# Substitutions in a minibinder against a Rhodococcus oxidoreductase

The target was a pyridine nucleotide-disulfide oxidoreductase from Rhodococcus.

Target sequence: MNDTADRLQALYDSTPDARLVLVEGELVLDVPEKSGDESQDDVAVVVVTRAALTERLQDAGGFSRAALEDFAPVVDDIAAKLGA

Starting minibinder: SIYDLIPYTLEVGETELVGTFEFDGYEFTFTAPFNPKGKQPIPVRAIVSKDGKELPDYNEELEFYMEFRNEKELRNFVRALIRYLVRDFLRLKQ

Nothing was measured in the lab: the structures were predicted, and each effect was judged from a computed assessment of the interface.

## F77Y

F77Y, in the binder's helix, made the modelled interaction weaker than in the starting design. Both rings lay against target Leu82, although binder Met66 lost its contact with target Val47. The added hydroxyl may have been unwelcome in such nonpolar surroundings, and Phe77 stayed.

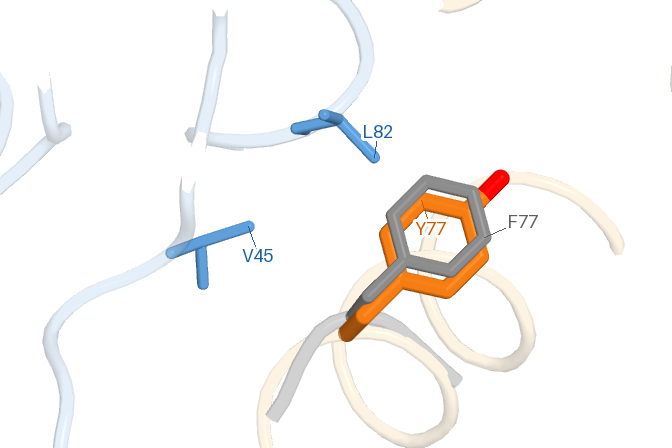
F77Y beside target Val45 and Leu82, with the old side chain in gray, the new one in orange and the target's residues in blue. Here and below, any dashes link polar atoms that lie close in one sampled model; only those that persist from model to model count as bonds in the text.

## M66L

With M66L, the modelled interaction got stronger. Methionine in this binder loop had touched target Val46 and Val47, whereas leucine kept only Val46. Elsewhere, binder Asn76 gained a hydrogen bond to the backbone of target Asp41, and binder Lys72 stopped packing against target Asp42. Leucine is less flexible and may have cost less to hold in place. This became the best design so far, and Leu66 was carried forward.

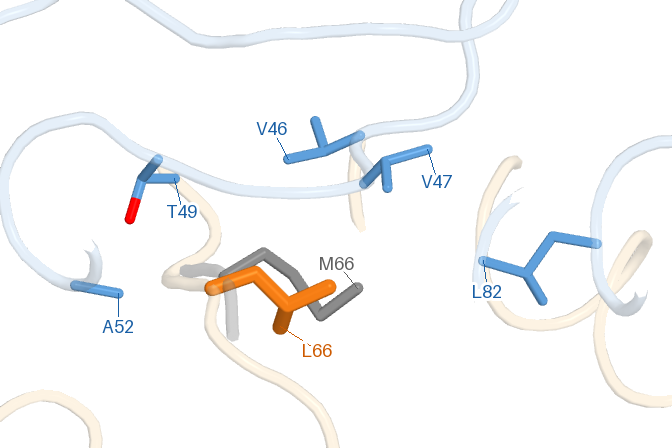
M66L with target Val46, Val47, Thr49, Ala52 and Leu82.

## F64W

F64W, in the binder's fifth strand, left the modelled interaction far weaker. Tryptophan met target Ile78 and Leu82 just as phenylalanine had, but binder Phe77 lost its own contact with Leu82. The larger ring probably crowded a closely fitted hydrophobic cluster, and Phe64 was kept.

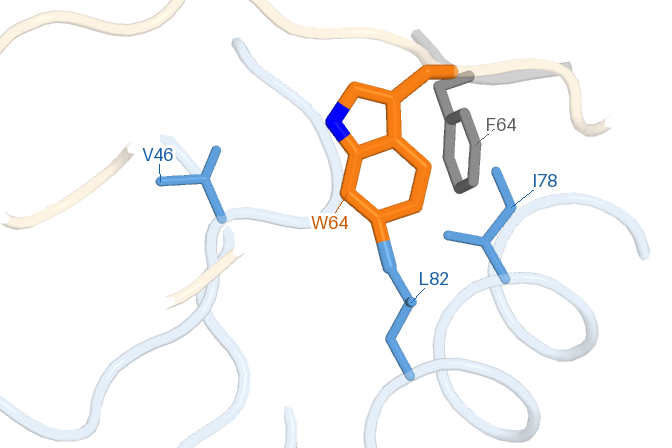
F64W near target Val46, Ile78 and Leu82.

## Y65Q

The loop substitution Y65Q weakened the modelled interaction. Binder Tyr65 had rested against target Phe71, Val74 and Ile78, hydrogen-bonded to target Arg56 and paired its backbone with that of target Thr49. Glutamine gave up all of this for a contact with target Val48, presumably because a small polar amide could not cover the same hydrophobic surface.

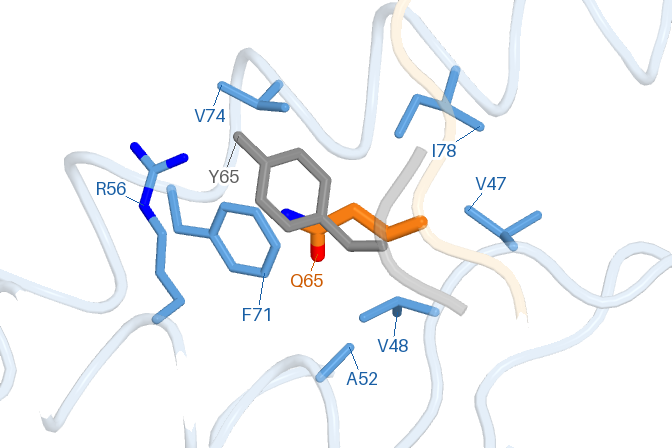
Y65Q among target Val48, Arg56, Phe71, Val74 and Ile78.

## Y65R

At the same position, Y65R gave a far weaker modelled interaction than the best design so far. Arginine touched target Ala52 and formed a salt bridge with target Glu55, but kept none of tyrosine's contacts. Binder Gln40 also came away from target Ala52, and binder Phe64 from target Leu82. New contacts from binder Lys39 to target Asp59 and binder Glu67 to target Thr49 apparently could not make up for the vacated hydrophobic patch.

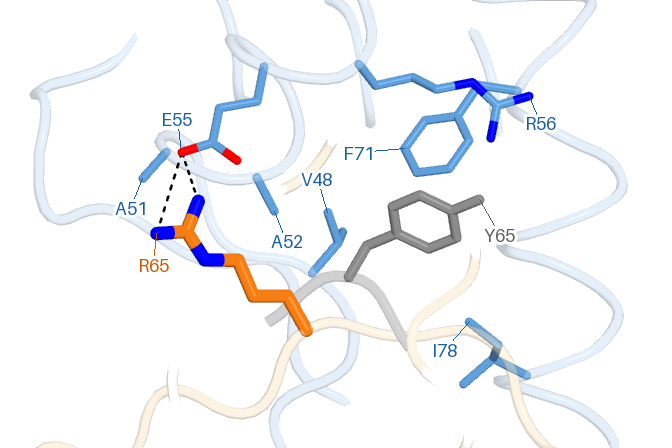
Y65R with target Ala52, Glu55, Arg56, Phe71 and Ile78.

## L81I

L81I, in the binder's helix, weakened the modelled interaction greatly. Both side chains only grazed target Leu82, so the contacts did not explain the result. Isoleucine branches close to the backbone and suits helices less well, which may have disturbed the binder's own packing.

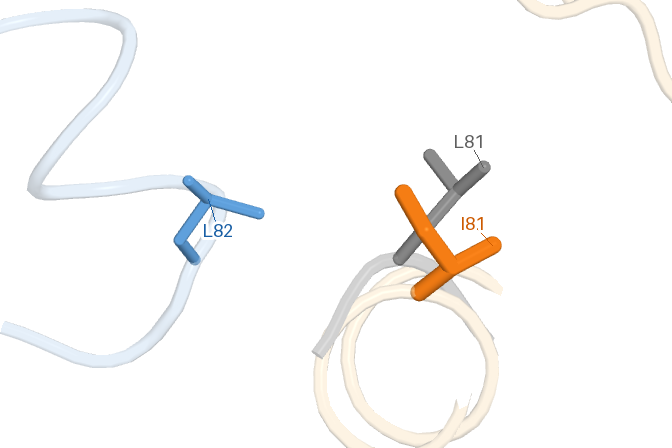
L81I next to target Leu82.

## Y65E

After Y65E, the modelled interaction was much weaker. Glutamate formed a salt bridge with target Arg56 and still touched Phe71, but lost the target's Val74 and Ile78 and the backbone bond to Thr49. Binder Asn76 gained a contact with target Val45, while binder Gln40 lost target Ala52. Charges of either sign had now fared worse than neutral glutamine, suggesting a penalty for placing charge beside this nonpolar patch.

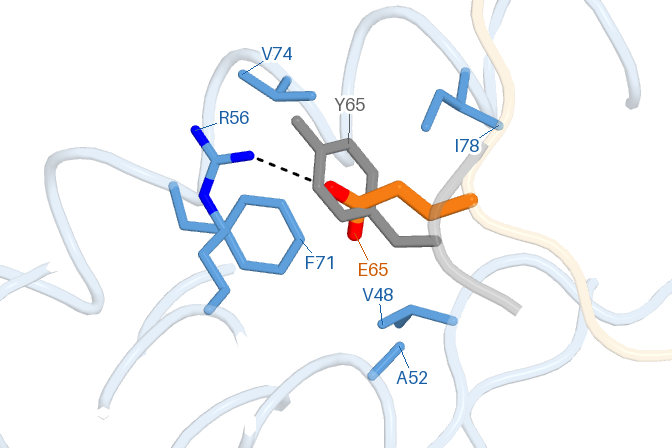
Y65E among target Arg56, Phe71, Val74 and Ile78.

## Y65P

The Y65P design had a weaker modelled interaction. Proline merely brushed target Ala52, tyrosine's packing and hydrogen bonds were gone, and binder Gln40 again lost its contact with that alanine. Proline has neither a backbone NH nor the reach of an aromatic ring, and either could have mattered. Tyr65 stayed.

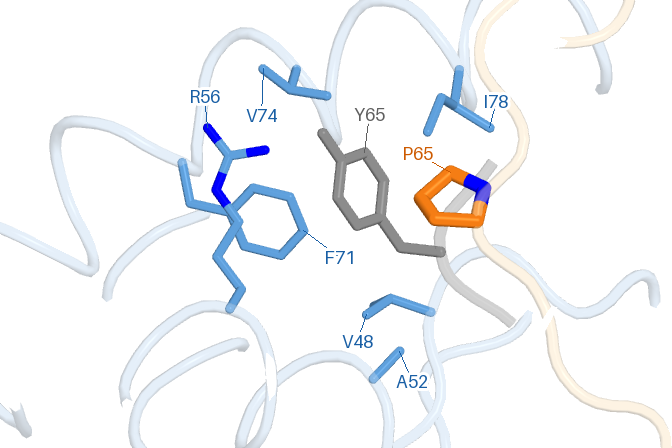
Y65P with target Ala52, Arg56, Phe71, Val74 and Ile78.

## L62W

L62W, in the binder's fifth strand, left the modelled interaction about the same. Tryptophan lay against target Lys81 as leucine had. Binder Phe64 also reached that lysine, and binder Glu67 gained a hydrogen bond to target Thr49. The position seemed to have room for bulk without rewarding it, and Leu62 was retained.

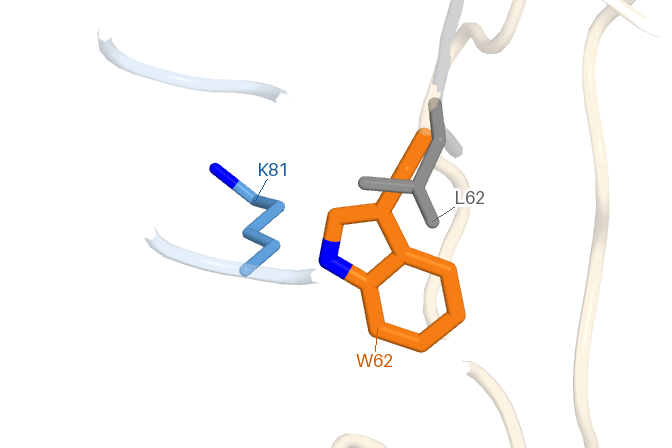
L62W beside target Lys81.

## Y65W

With Y65W, the modelled interaction was essentially unchanged. Tryptophan preserved the backbone bond to target Thr49 and the contacts with target Phe71, Val74 and Ile78. It also touched target Ala52, and leaned on target Arg56 instead of hydrogen-bonding to it. Set beside the other substitutions here, this suggested that a large aromatic face and the backbone pairing mattered more than the hydroxyl. The best design so far kept Tyr65.

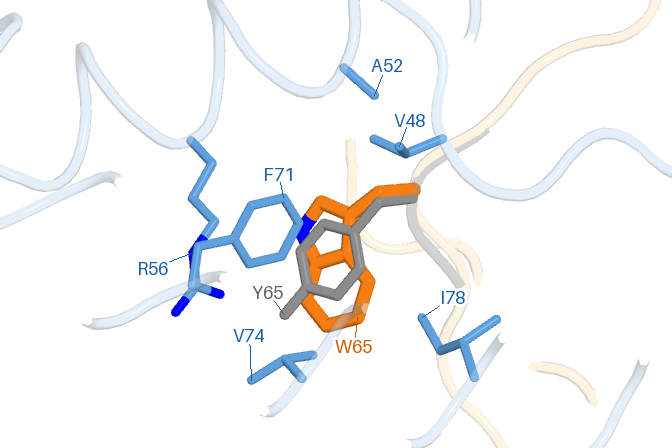
Y65W among target Ala52, Arg56, Phe71, Val74 and Ile78.

## A80G

A80G made the modelled interaction weaker. The methyl group of binder Ala80 had nestled against target Val45 and Leu82, whereas glycine only skimmed target Lys81 and Leu82. The cost probably came from the lost packing, from glycine's tendency to loosen a helix, or from both.

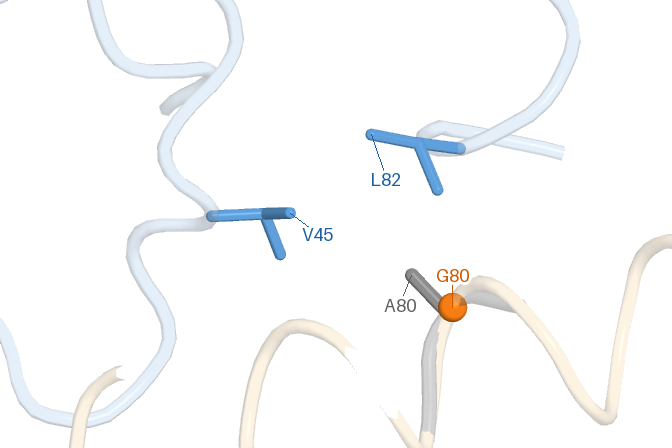
A80G near target Val45 and Leu82.

## K39L

K39L, in a binder loop, produced a weaker modelled interaction. Lysine had been only lightly in touch with target Glu55 and Asp59. Leucine settled against Glu55, while neighbouring binder Gln40 lost target Ala52. A positive charge near those acidic residues may have helped even without a salt bridge.

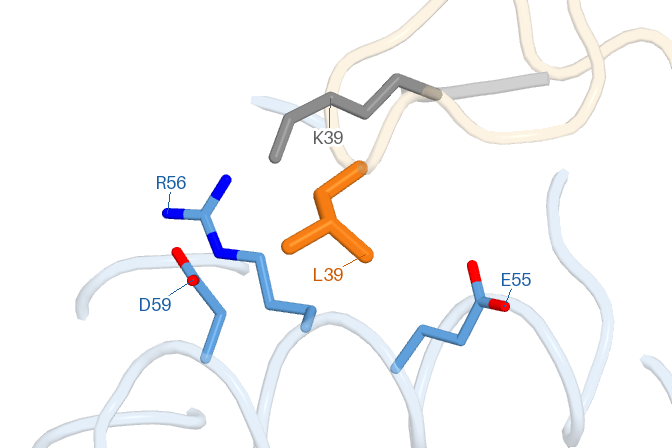
K39L with target Glu55, Arg56 and Asp59, the old binder laid onto the new pose.

## R69N

The loop substitution R69N made no appreciable difference to the modelled interaction. Binder Arg69 had touched target Pro32 while sitting close to the like charge of target Arg19. Asparagine hydrogen-bonded to Arg19 instead, but the proline contact went, as did the bond from binder Asn76 to the backbone of target Asp41. Gains and losses may have cancelled, and Arg69 stayed.

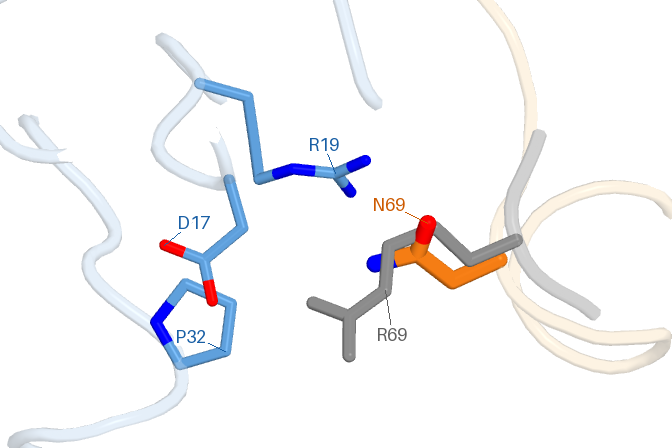
R69N near target Asp17, Arg19 and Pro32.

## K39D

With K39D, the modelled interaction got weaker. Aspartate lay against target Ala51, giving up lysine's slight contact with target Glu55 and Asp59. The backbone of binder Gly38 gained a hydrogen bond to target Thr49, but binder Gln40 lost target Ala52. Both replacements for Lys39 removed a positive charge and cost that same neighbouring contact, so lysine may have helped to position the loop.

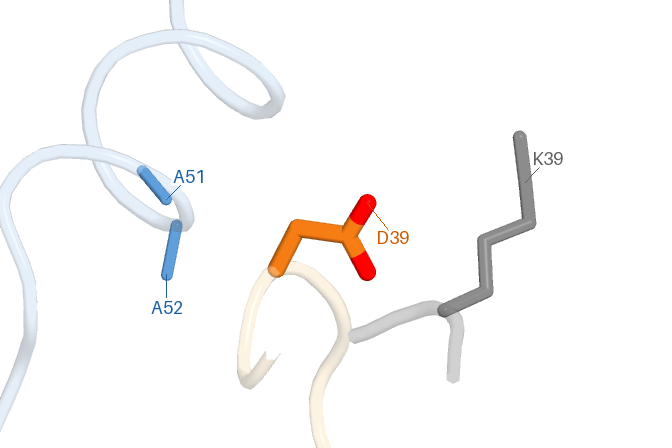
K39D with target Ala51 and Ala52, the old binder superimposed on the new pose.

## L66W

L66W weakened the modelled interaction. Where binder Leu66 had sat against target Val46, tryptophan made only glancing contact with target Val46 and Thr49. Together with the methionine result, this suggested that the site favored a compact hydrophobic side chain over a longer or bulkier one. Leu66 remained.

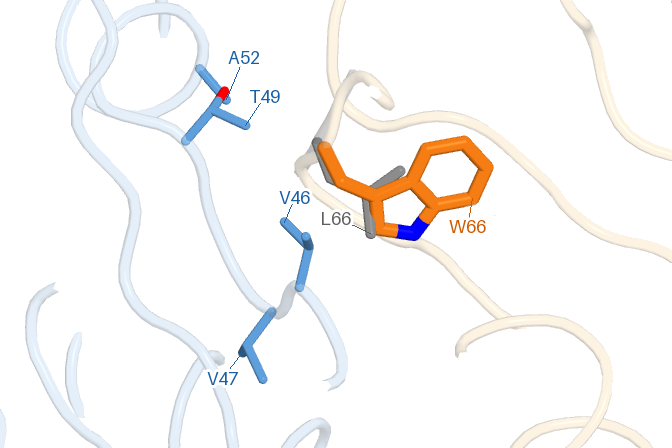
L66W beside target Val46, Val47, Thr49 and Ala52.

## Q40N

Q40N shortened a binder loop side chain, and the modelled interaction became stronger. Asparagine kept the contact with target Ala52 and the backbone hydrogen bond to target Glu55, and exchanged glutamine's packing against Glu55 for a further hydrogen bond. The shorter amide was probably better placed for that carboxylate. Binder Glu67 also bonded to target Thr49, though that bond had appeared with L62W without a net gain. Asn40 joined Leu66 in the best design so far.

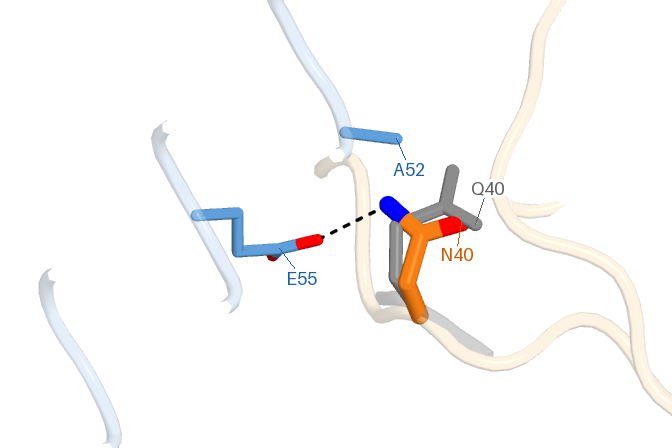
Q40N next to target Ala52 and Glu55.

## G38K

Adding G38K to that design left the modelled interaction much as it was. Glycine had scarcely reached target Glu55, while lysine formed a salt bridge with target Asp59. Binder Tyr65 gained packing against target Arg56 but lost target Ile78, and binder Glu67 no longer rested against target Thr49. These losses may have offset the salt bridge, and Gly38 was kept.

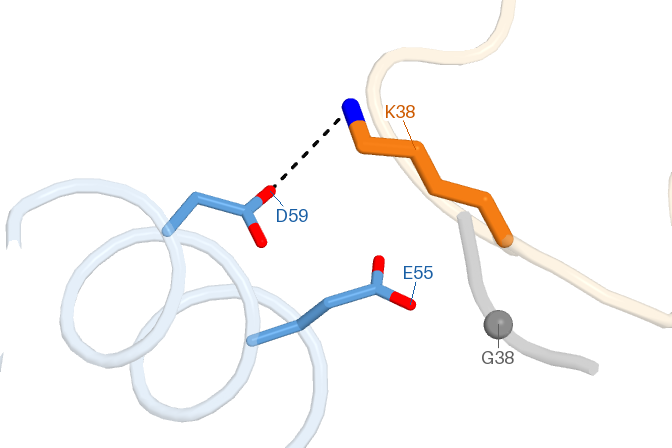
G38K with target Glu55 and Asp59, the old binder overlaid on the new pose.

## E73S

E73S, in the binder's helix, led to a weaker modelled interaction. Glutamate had formed a salt bridge with target Arg19 and lain against target Val46, and serine hardly reached either. Binder Glu67 also lost its hold on target Thr49, and binder Asn76 its bond to the backbone of target Asp42, although binder Tyr65 gained target Val48. Glu73 stayed, its contacts apparently worth more than any repulsion from nearby target Asp30.

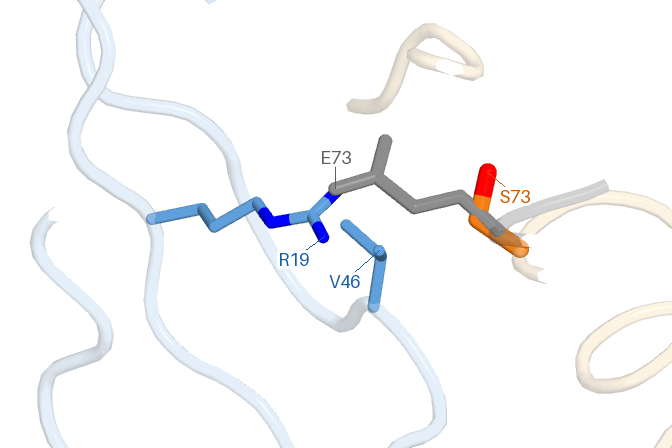
E73S near target Arg19 and Val46.

## The best design and what the target wants

The best design overall carried M66L and Q40N. Its modelled interaction was far stronger than that of the starting design, and its interface was predicted with confidence.

Final minibinder: SIYDLIPYTLEVGETELVGTFEFDGYEFTFTAPFNPKGKNPIPVRAIVSKDGKELPDYNEELEFYLEFRNEKELRNFVRALIRYLVRDFLRLKQ

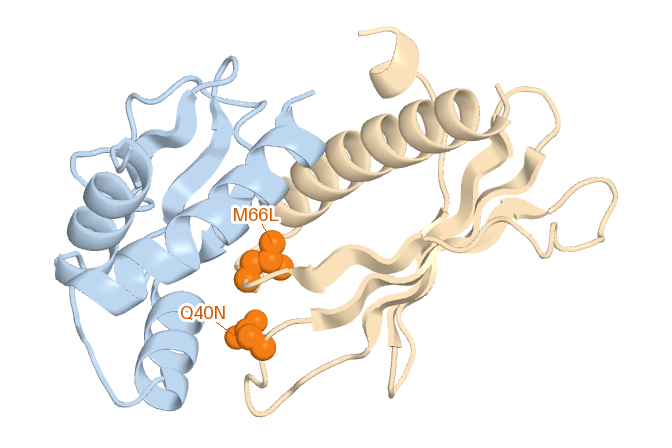
The whole final complex, with the target in pale blue, the binder in pale orange and the side chains changed by M66L and Q40N as orange spheres.

The predictions favored a closely fitted hydrophobic centre. Binder position 65 needed a large aromatic, tyrosine or tryptophan, covering target Phe71, Val74 and Ile78 while its backbone paired with target Thr49. Around target Leu82, the preferred binder residues were phenylalanine at 64 and 77 and alanine at 80. Leucine did best at 66, against target Val46, and was strongly preferred to isoleucine at 81 despite making little direct contact.

Around that centre, the predictions favored polar side chains of suitable length and charge: binder Asn40 bonding to target Glu55, binder Glu73 pairing with target Arg19, and binder Lys39 near target Glu55 and Asp59. The binder's Lys72, Asn76, Arg83 and Tyr84 also lined the interface but were never varied. Binder positions 38, 62 and 69 each tolerated the one substitution tried, without benefit.

The changes most strongly disfavored in the models were a charge at binder position 65, even one that formed a salt bridge, a larger ring at 64 and isoleucine at 81. The predictions also argued against glutamine or proline at 65, tryptophan at 66, a hydroxyl on the ring at 77, glycine at 80, and giving up Lys39 or Glu73.